# Swaps in a minibinder against a bacterial AAA domain protein

Target sequence: MRRRLDLAASLIAQPPLIFLDEPTTGLDPRTRGQMWDTIRELVATGSTVLLTTQYLDEADQLADRIAVIDRGRVVAEGTADELKASVGTTSLQLRIEDPEDTEDALTVIERVLGVRGSLSPEAARITAPMADADRVTDLLVTLREAGIHLTEMSVRQPSLDEVFLTITGHDAADQSMPEPEDGAGEKEKVNA

Starting binder: QRPPRIIVIFFLDPASPEERIEDMVEIWRRLNGDDPSEFIFIFRDDEGRLVRLRFDLYDFEISQ

Computed backbone of the complex, before any changes:
Amino acid sequence: MRRRLDLAASLIAQPPLIFLDEPTTGLDPRTRGQMWDTIRELVATGSTVLLTTQYLDEADQLADRIAVIDRGRVVAEGTADELKASVGTTSLQLRIEDPEDTEDALTVIERVLGVRGSLSPEAARITAPMADADRVTDLLVTLREAGIHLTEMSVRQPSLDEVFLTITGHDAADQSMPEPEDGAGEKEKVNA
Amino acid sequence: QRPPRIIVIFFLDPASPEERIEDMVEIWRRLNGDDPSEFIFIFRDDEGRLVRLRFDLYDFEISQ
Repeated sequence: MRRRLDLAASLIAQPPLIFLDEPTTGLDPRTRGQMWDTIRELVATGSTVLLTTQYLDEADQLADRIAVIDRGRVVAEGTADELKASVGTTSLQLRIEDPEDTEDALTVIERVLGVRGSLSPEAARITAPMADADRVTDLLVTLREAGIHLTEMSVRQPSLDEVFLTITGHDAADQSMPEPEDGAGEKEKVNA
Repeated sequence: QRPPRIIVIFFLDPASPEERIEDMVEIWRRLNGDDPSEFIFIFRDDEGRLVRLRFDLYDFEISQ
């Protein structure tokens, strides 16, 4: 579609710095992905890109660094991984095939990982904090030796959604604002 | 000089285009230690069209 290529064409004399304000808003998922590729090409050919977005997955896919601004001030900054690490640790998520094995699985998790797992309200899903991928291997071997079968396993770090809830929760509590979305109460920005 | 990069910015509160530009320039300054001498700002207007503004130390240029 011509719109997907217009960004690159409009930058024939490519500058060292490009600001893109919500470049993918209103685009369907496939076209957003194509725009992401165009943005990566701009960087590969010599431009630094600062872009704004309301889409957290866009930051995960594109950002070398993320900055969060509230009322003209940077309230969080870092790589996606640094921001995610600031709100929690990596966790292991398991889905147990036989619900009758769930208590035994929790016991094995506590023994091998040294931490307590918790049962998710979703059926038969156990979540446990985990800092080291090597322990996942030990856990899986131990579960297999105990005859406990899994239908699903994943290792998950906190999401940017959780980062944003933490940032807006601090602001909401500070400002007594209840909304987790943009949160920002004192944005009188104006500015000097 | 840093290598070219993608920096993603989230604004928690609504801001005018001029405020967003000023904040983006400040982020650039914070990351690079000096003002940008020239840059292009691209945004979508109310009809979804890409609009291009060129900036330097002395002017704002509003065009497509």

Every structure and binding effect described here was predicted by computation, and none was measured.

## E19D/M24A/F39K/I40F

E19D/M24A/F39K/I40F probably left the binder holding the target much less tightly. The mutant could not be placed reliably, so its contacts are unknown. In the starting binder, helix residue M24 lay against target F19 and T52, while on the second strand F39 met target L17 and F19, and I40 met target L11 and P15. Disturbing these largely nonpolar contacts together may explain the loss. E19 had no consistent partner.

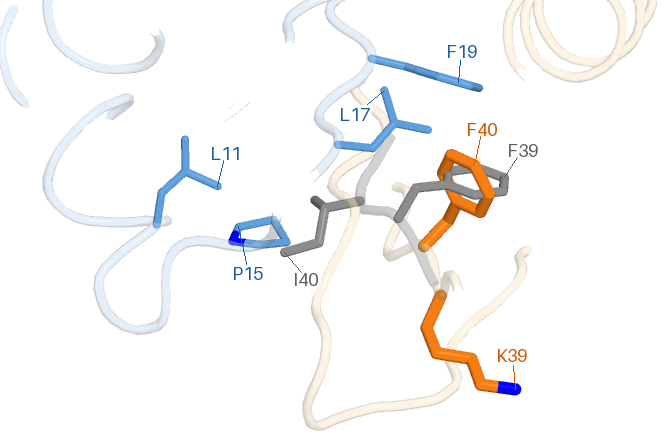
I40F and F39K overlaid on the earlier pose near target L11, P15, L17 and F19, with old side chains gray, new ones orange and target residues blue. Dashes in these pictures mark polar contacts in a single prediction; a bond that most other predictions lack is treated as absent in the text.

## I6L/F10I/E38P/I40V

For I6L/F10I/E38P/I40V, predicted binding was stronger than that of the parent sequence. On the first strand, L6 exchanged target R40 and V43 for V49, keeping I39 and L62. I10 gave up most of the phenylalanine's contacts but retained target F164, and V40 lost target L11. All three kept their backbone hydrogen bonds, while loop residue P38 only grazed the target. Strand pairing may have mattered more than bulk, though no swap was isolated. This mutant became the parent sequence.

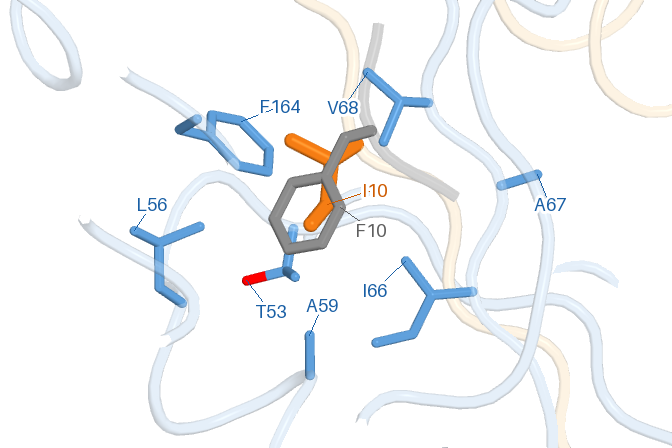
F10I among target T53, L56, A59, I66 and F164.

## M24I/F39H/R52N

The M24I/F39H/R52N mutant showed poorer predicted binding. Of methionine's target partners F19, L50 and T52, the branched I24 reached only F19. The more polar H39 lost the close fit against target L17 and F19, and N52 on the third strand dropped a hydrogen bond to the backbone of target S10. The binder also shifted position.

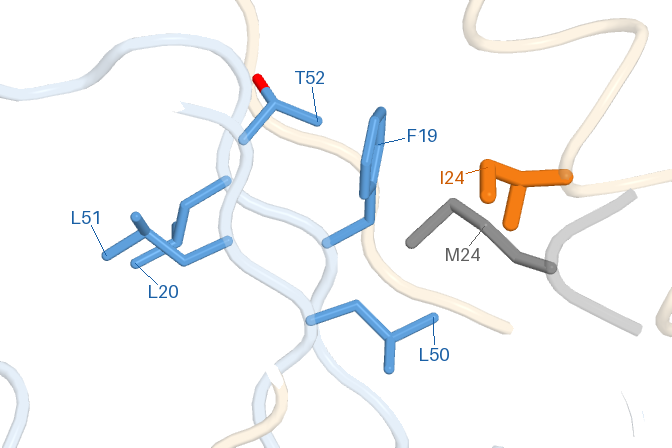
M24I beside target F19, L50 and T52.

## R20S/R49K

The modeled complex suggested that R20S/R49K loosened binding. R20 on the binder's helix had formed a salt bridge with target D21, which the short, neutral serine could not replace. Binder position 49 had no consistent contact as either residue, making the lost charge pair the likelier cause.

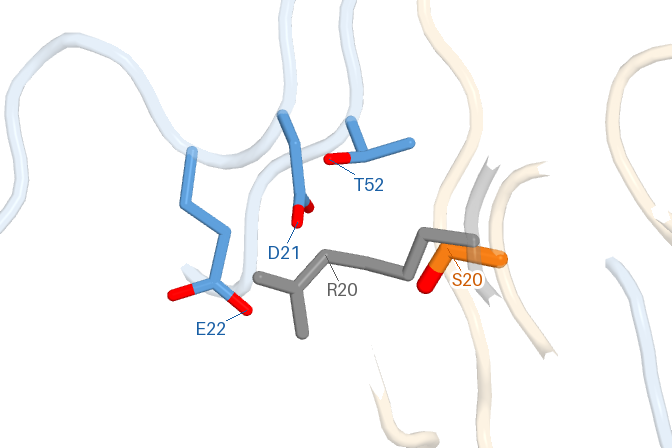
R20S near target D21, E22 and T52.

## L6R/I10R/I42V/R44V

L6R/I10R/I42V/R44V was predicted to render the binder far weaker. No trustworthy placement emerged. Binder L6 had sat among target I39, V49 and L62, and I10 against target F164, all unwelcoming surroundings for a charge. On the second strand, valines shortened I42, which had touched target L7, L11 and L20, and removed the arginine at 44, which had bonded to the backbone of target P23.

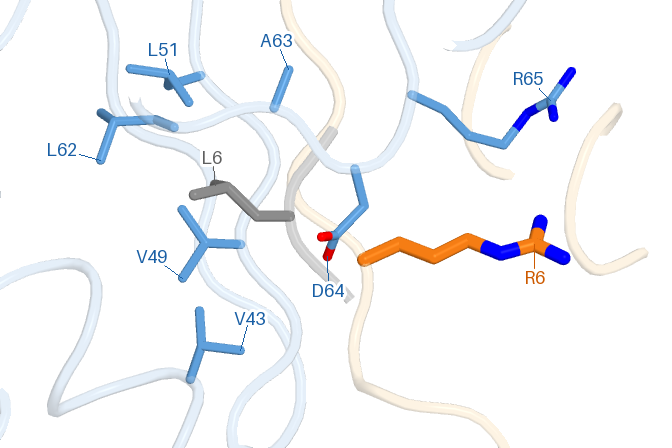
L6R near target V43, V49, L51 and L62.

## D13Y/V25E

D13Y/V25E probably weakened binding greatly. Y13, in the loop after the binder's first strand, leaned on target R71, and E25 on the helix skimmed target F19 as valine had. The binder shifted, losing contacts between its I27 and target A67, its P36 and target F19, and its I42 and target L11. An acid near a nonpolar surface may be costly, but the local contacts did not explain so large a drop.

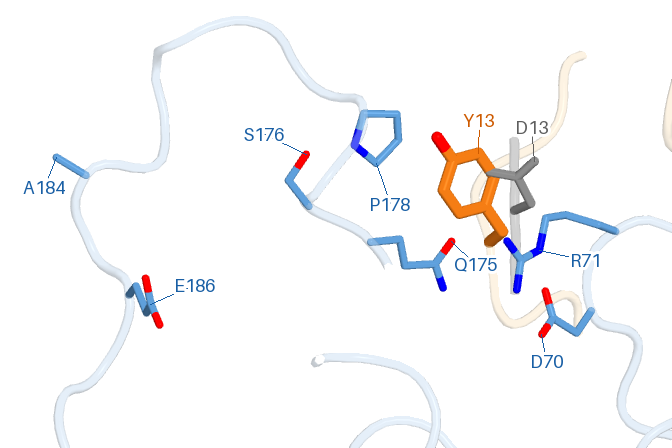
D13Y beside target D70 and R71.

## I9V/D13R/F39A/R44L

With I9V/D13R/F39A/R44L, computed binding fell below that of the parent sequence. Binder R13 gained a salt bridge to target D70 but also approached the like-charged target R71. V9 lost target L50, A39 offered target L17 and F19 only a methyl group, and L44 could not hydrogen-bond to the backbone of target P23. Together these costs apparently outweighed the new charge pair.

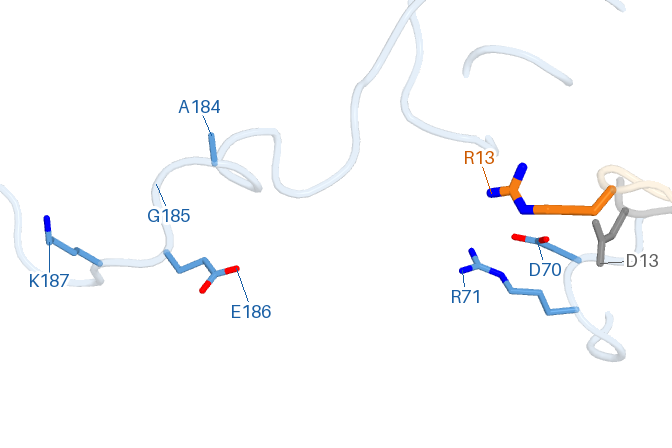
D13R near target D70 and R71.

## D23T/L31R

The D23T/L31R mutant showed better predicted binding. Both swaps lay on the binder's helix. T23 settled against target I69, which aspartate had only brushed, and R31 turned a simple contact with target E77 into a salt bridge, despite the nearby target R65. Each new side chain plausibly suited its partner better, one less polar and the other oppositely charged. Both were carried into the parent sequence.

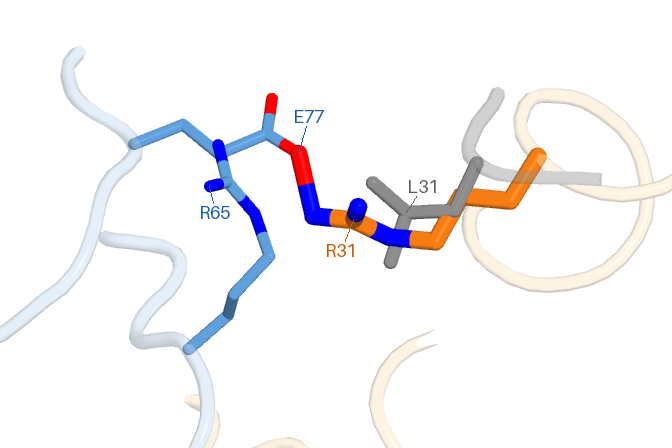
L31R with target R65 and E77.

## I27V/P38I/R44K

Modeling suggested that I27V/P38I/R44K loosened binding sharply. Yet binder V27 still touched target L50, I38 remained peripheral, and K44 bonded to the backbones of target P23 and T25. Elsewhere, binder L6, I9 and F41 lost target V43, L50 and D21, respectively. These modest changes did not account for the size of the loss.

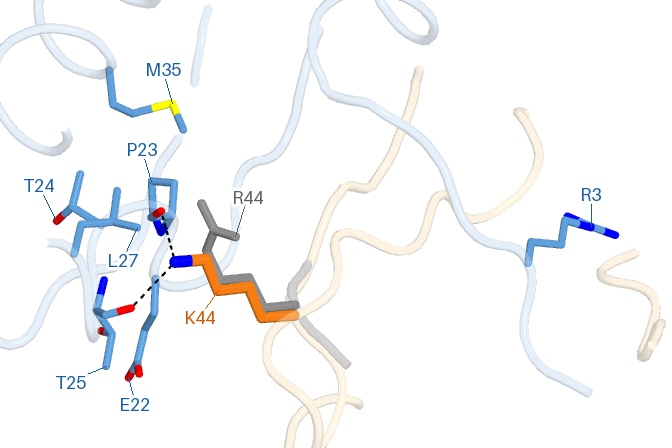
R44K near target P23, T24 and T25.

## I7T/I9V/F43Y

I7T/I9V/F43Y was predicted to make the binder hold the target more tightly. Binder T7 and V9 preserved backbone pairing with target V49, L51 and T53; both are beta-branched, a shape that suits strands. V9 lost target L50 and T52, and Y43 on the second strand eased away from target D21, while binder L6 and M24 both gained target L51. Smaller side chains may have let their neighbors settle, although I9V had also appeared in a weaker mutant. All three swaps joined the parent sequence.

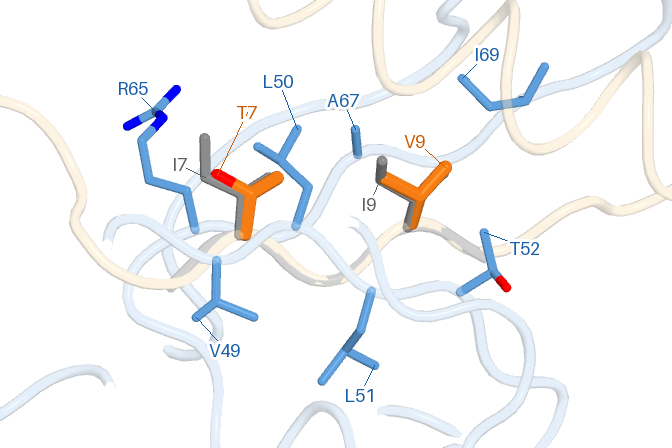
I9V and I7T along target V49, L50, L51, T52 and I69.

## T7L/V51D

T7L/V51D probably left the binder less tightly bound. L7 kept its strand pairing and additionally reached target R65 and I66, but binder M24 lost target L51 and binder I27 lost target L50. The larger residue may have crowded the helix. Binder position 51 had no regular target contact either way, so any cost of its new charge was presumably indirect.

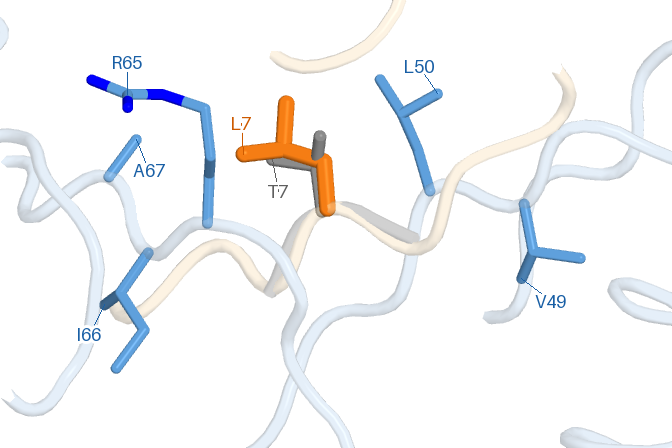
T7L beside target L50, R65 and I66.

## M24K/F41Y

For M24K/F41Y, predicted binding was far weaker than that of the parent sequence. Binder K24 bonded to the backbone of target L20 but lost target L50 and L51, and Y41 on the second strand added a hydrogen bond to target D21. The binder shifted, and its R5 lost contacts with target V43 and D64. The new bonds probably could not repay placing a charge in a nonpolar site.

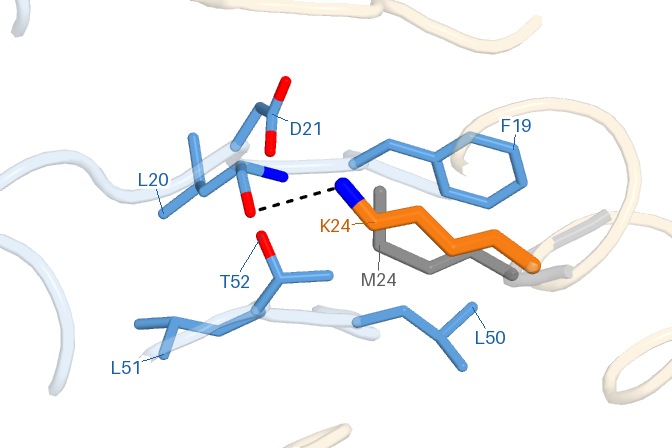
M24K among target F19, L20, L50, L51 and T52.

## R5I/V9F/M24L/D45Q

The R5I/V9F/M24L/D45Q mutant showed poorer predicted binding. In the loop before the first strand, I5 lost arginine's hydrogen bond to the backbone of target V43. Binder F9 spread onto target L50, T52 and A67, L24 lost target L51, and Q45 reached target R3. The binder moved, suggesting that the added bulk was not easily accommodated.

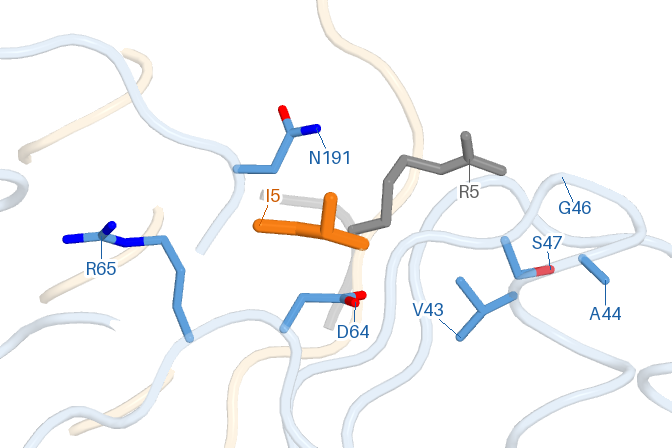
R5I near target V43, G46, D64 and R65.

## L12I/M24A/Y43V/R52K

The model suggested that L12I/M24A/Y43V/R52K loosened binding considerably. Binder loop residue I12 added target F164 and T168, and V43 touched target D21, while K52 drew back from target S10. A24 retained only target F19, abandoning L50, L51 and T52. That emptied space was a plausible cause, consistent with every other replacement of binder M24, although none was tested alone.

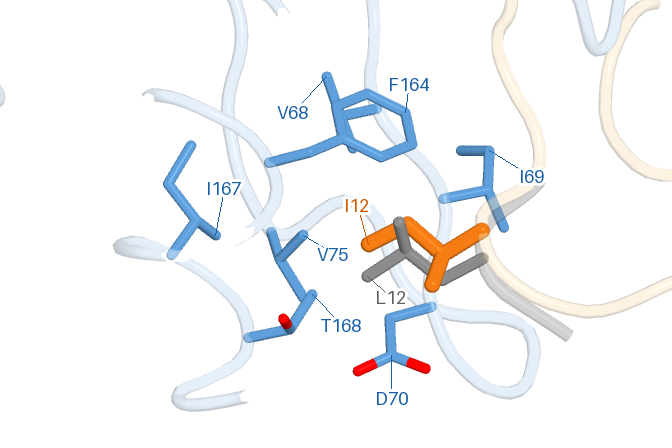
L12I among target V68, D70, F164 and T168.

## F11P/I42L

F11P/I42L was predicted to reduce the binder's grip. At the end of its first strand, P11 lost the ring's close fit against target T52 and I69; proline also fits poorly into strands. Binder L42 kept its backbone pairing and target L20 but lost target L7 and L11. Either loss could have mattered.

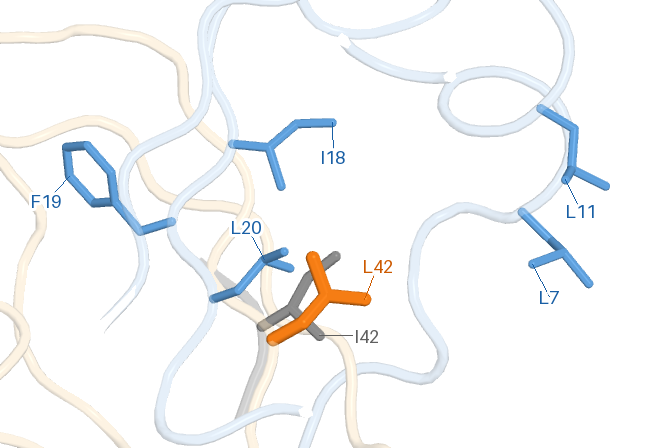
I42L near target L7, L11 and L20.

## R5E/I42L

R5E/I42L probably left binding weaker. Binder L42 again missed target L7 and L11. E5 kept its backbone pairing with target V49 but lost the hydrogen bond to target V43 and lay against target D64, a likely unfavorable neighbor for another acid.

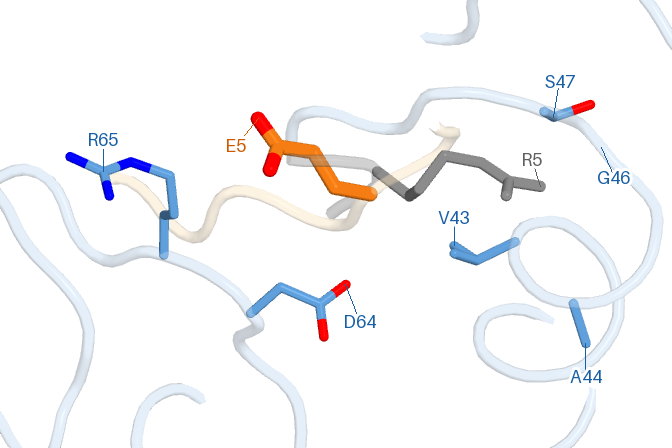
R5E near target V43, G46 and D64.

## R5F/F39D/I42L/R49L

With R5F/F39D/I42L/R49L, computed binding was below that of the parent sequence. Binder F5 could not replace arginine's bond to target V43, and the charged D39 withdrew from target L17 and F19. L42 lost even its backbone pairing with target F19 and D21, suggesting that the second strand had loosened. Binder position 49 still had no lasting contact.

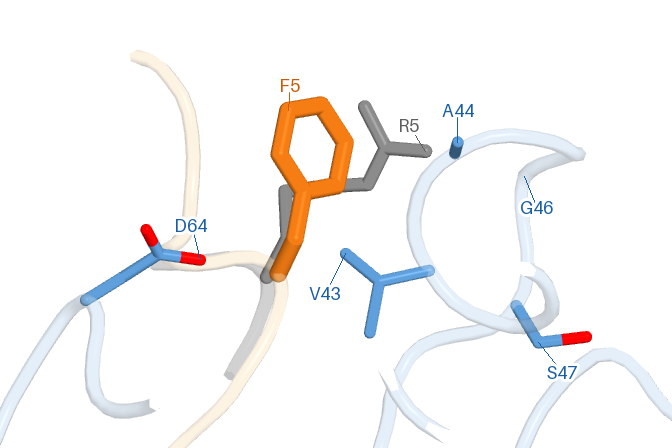
R5F beside target V43, G46 and D64.

## R5E/V8I/I42L/R52V

The R5E/V8I/I42L/R52V mutant showed poorer predicted binding. On the first strand, I8 added target L62 to valine's partners L51, A59 and A63. Binder E5 and L42 repeated their earlier losses, and V52 scarcely reached target S10. If the extra methyl group helped, it was not enough.

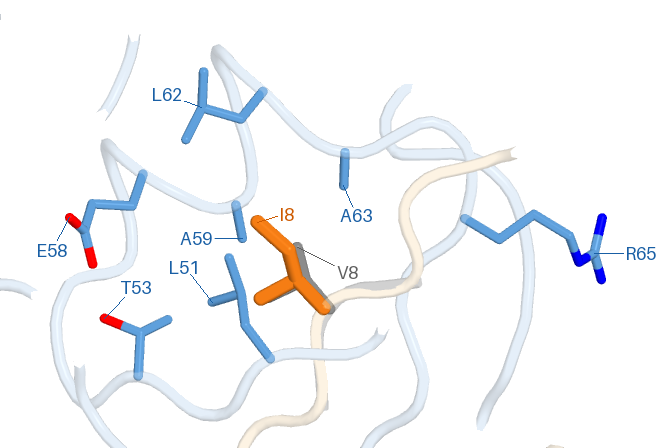
V8I among target L51, A59, L62 and A63.

## The best design

The best design combined I6L/I7T/I9V/F10I/D23T/L31R/E38P/I40V/F43Y. Its predicted binding was far better than the starting binder's, and its interface was modeled with confidence.

Final binder: QRPPRLTVVIFLDPASPEERIETMVEIWRRRNGDDPSPFVFIYRDDEGRLVRLRFDLYDFEISQ

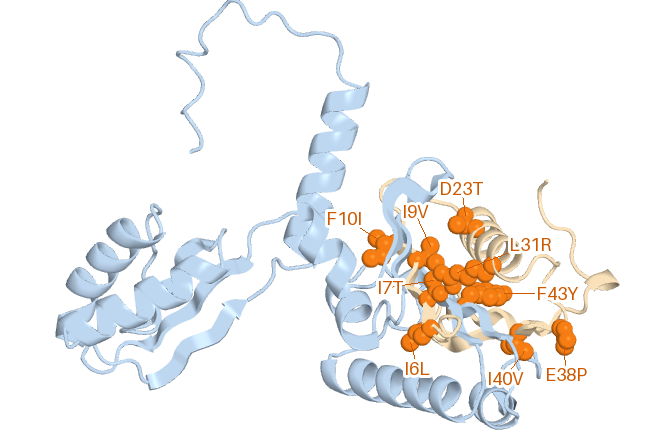
The whole final complex, with the target pale blue, the binder pale orange and side chains that differ from the start as orange spheres.

## What this target wants from a binder

The predictions favored a binder that completes the target's sheet. Binder residues 5 to 12 paired with target V49 to T53 on one side and D64 to I69 on the other, while binder 40 and 42 paired with target L17, F19 and D21. Modest, uncharged side chains suited binder positions 6 to 10 (leucine, threonine, valine, valine and isoleucine), followed by phenylalanine at 11.

The favored nonpolar contacts came from binder M24 against target F19 and L50 to T52, binder F39 against target L17 and F19, and binder I42 against target L7, L11 and L20. Around these, the models favored threonine at binder 23 beside target I69, arginines at 20 and 31 for target D21 and E77, and arginines at 5 and 44 for the backbones of target V43 and P23.

The predictions argued against charges at binder 6, 10, 24 or 39, added bulk at 7 or 9, proline at 11, and replacing R5, M24 or I42, even with similar residues in the last two cases. Because swaps always came in groups, these preferences remain inferences.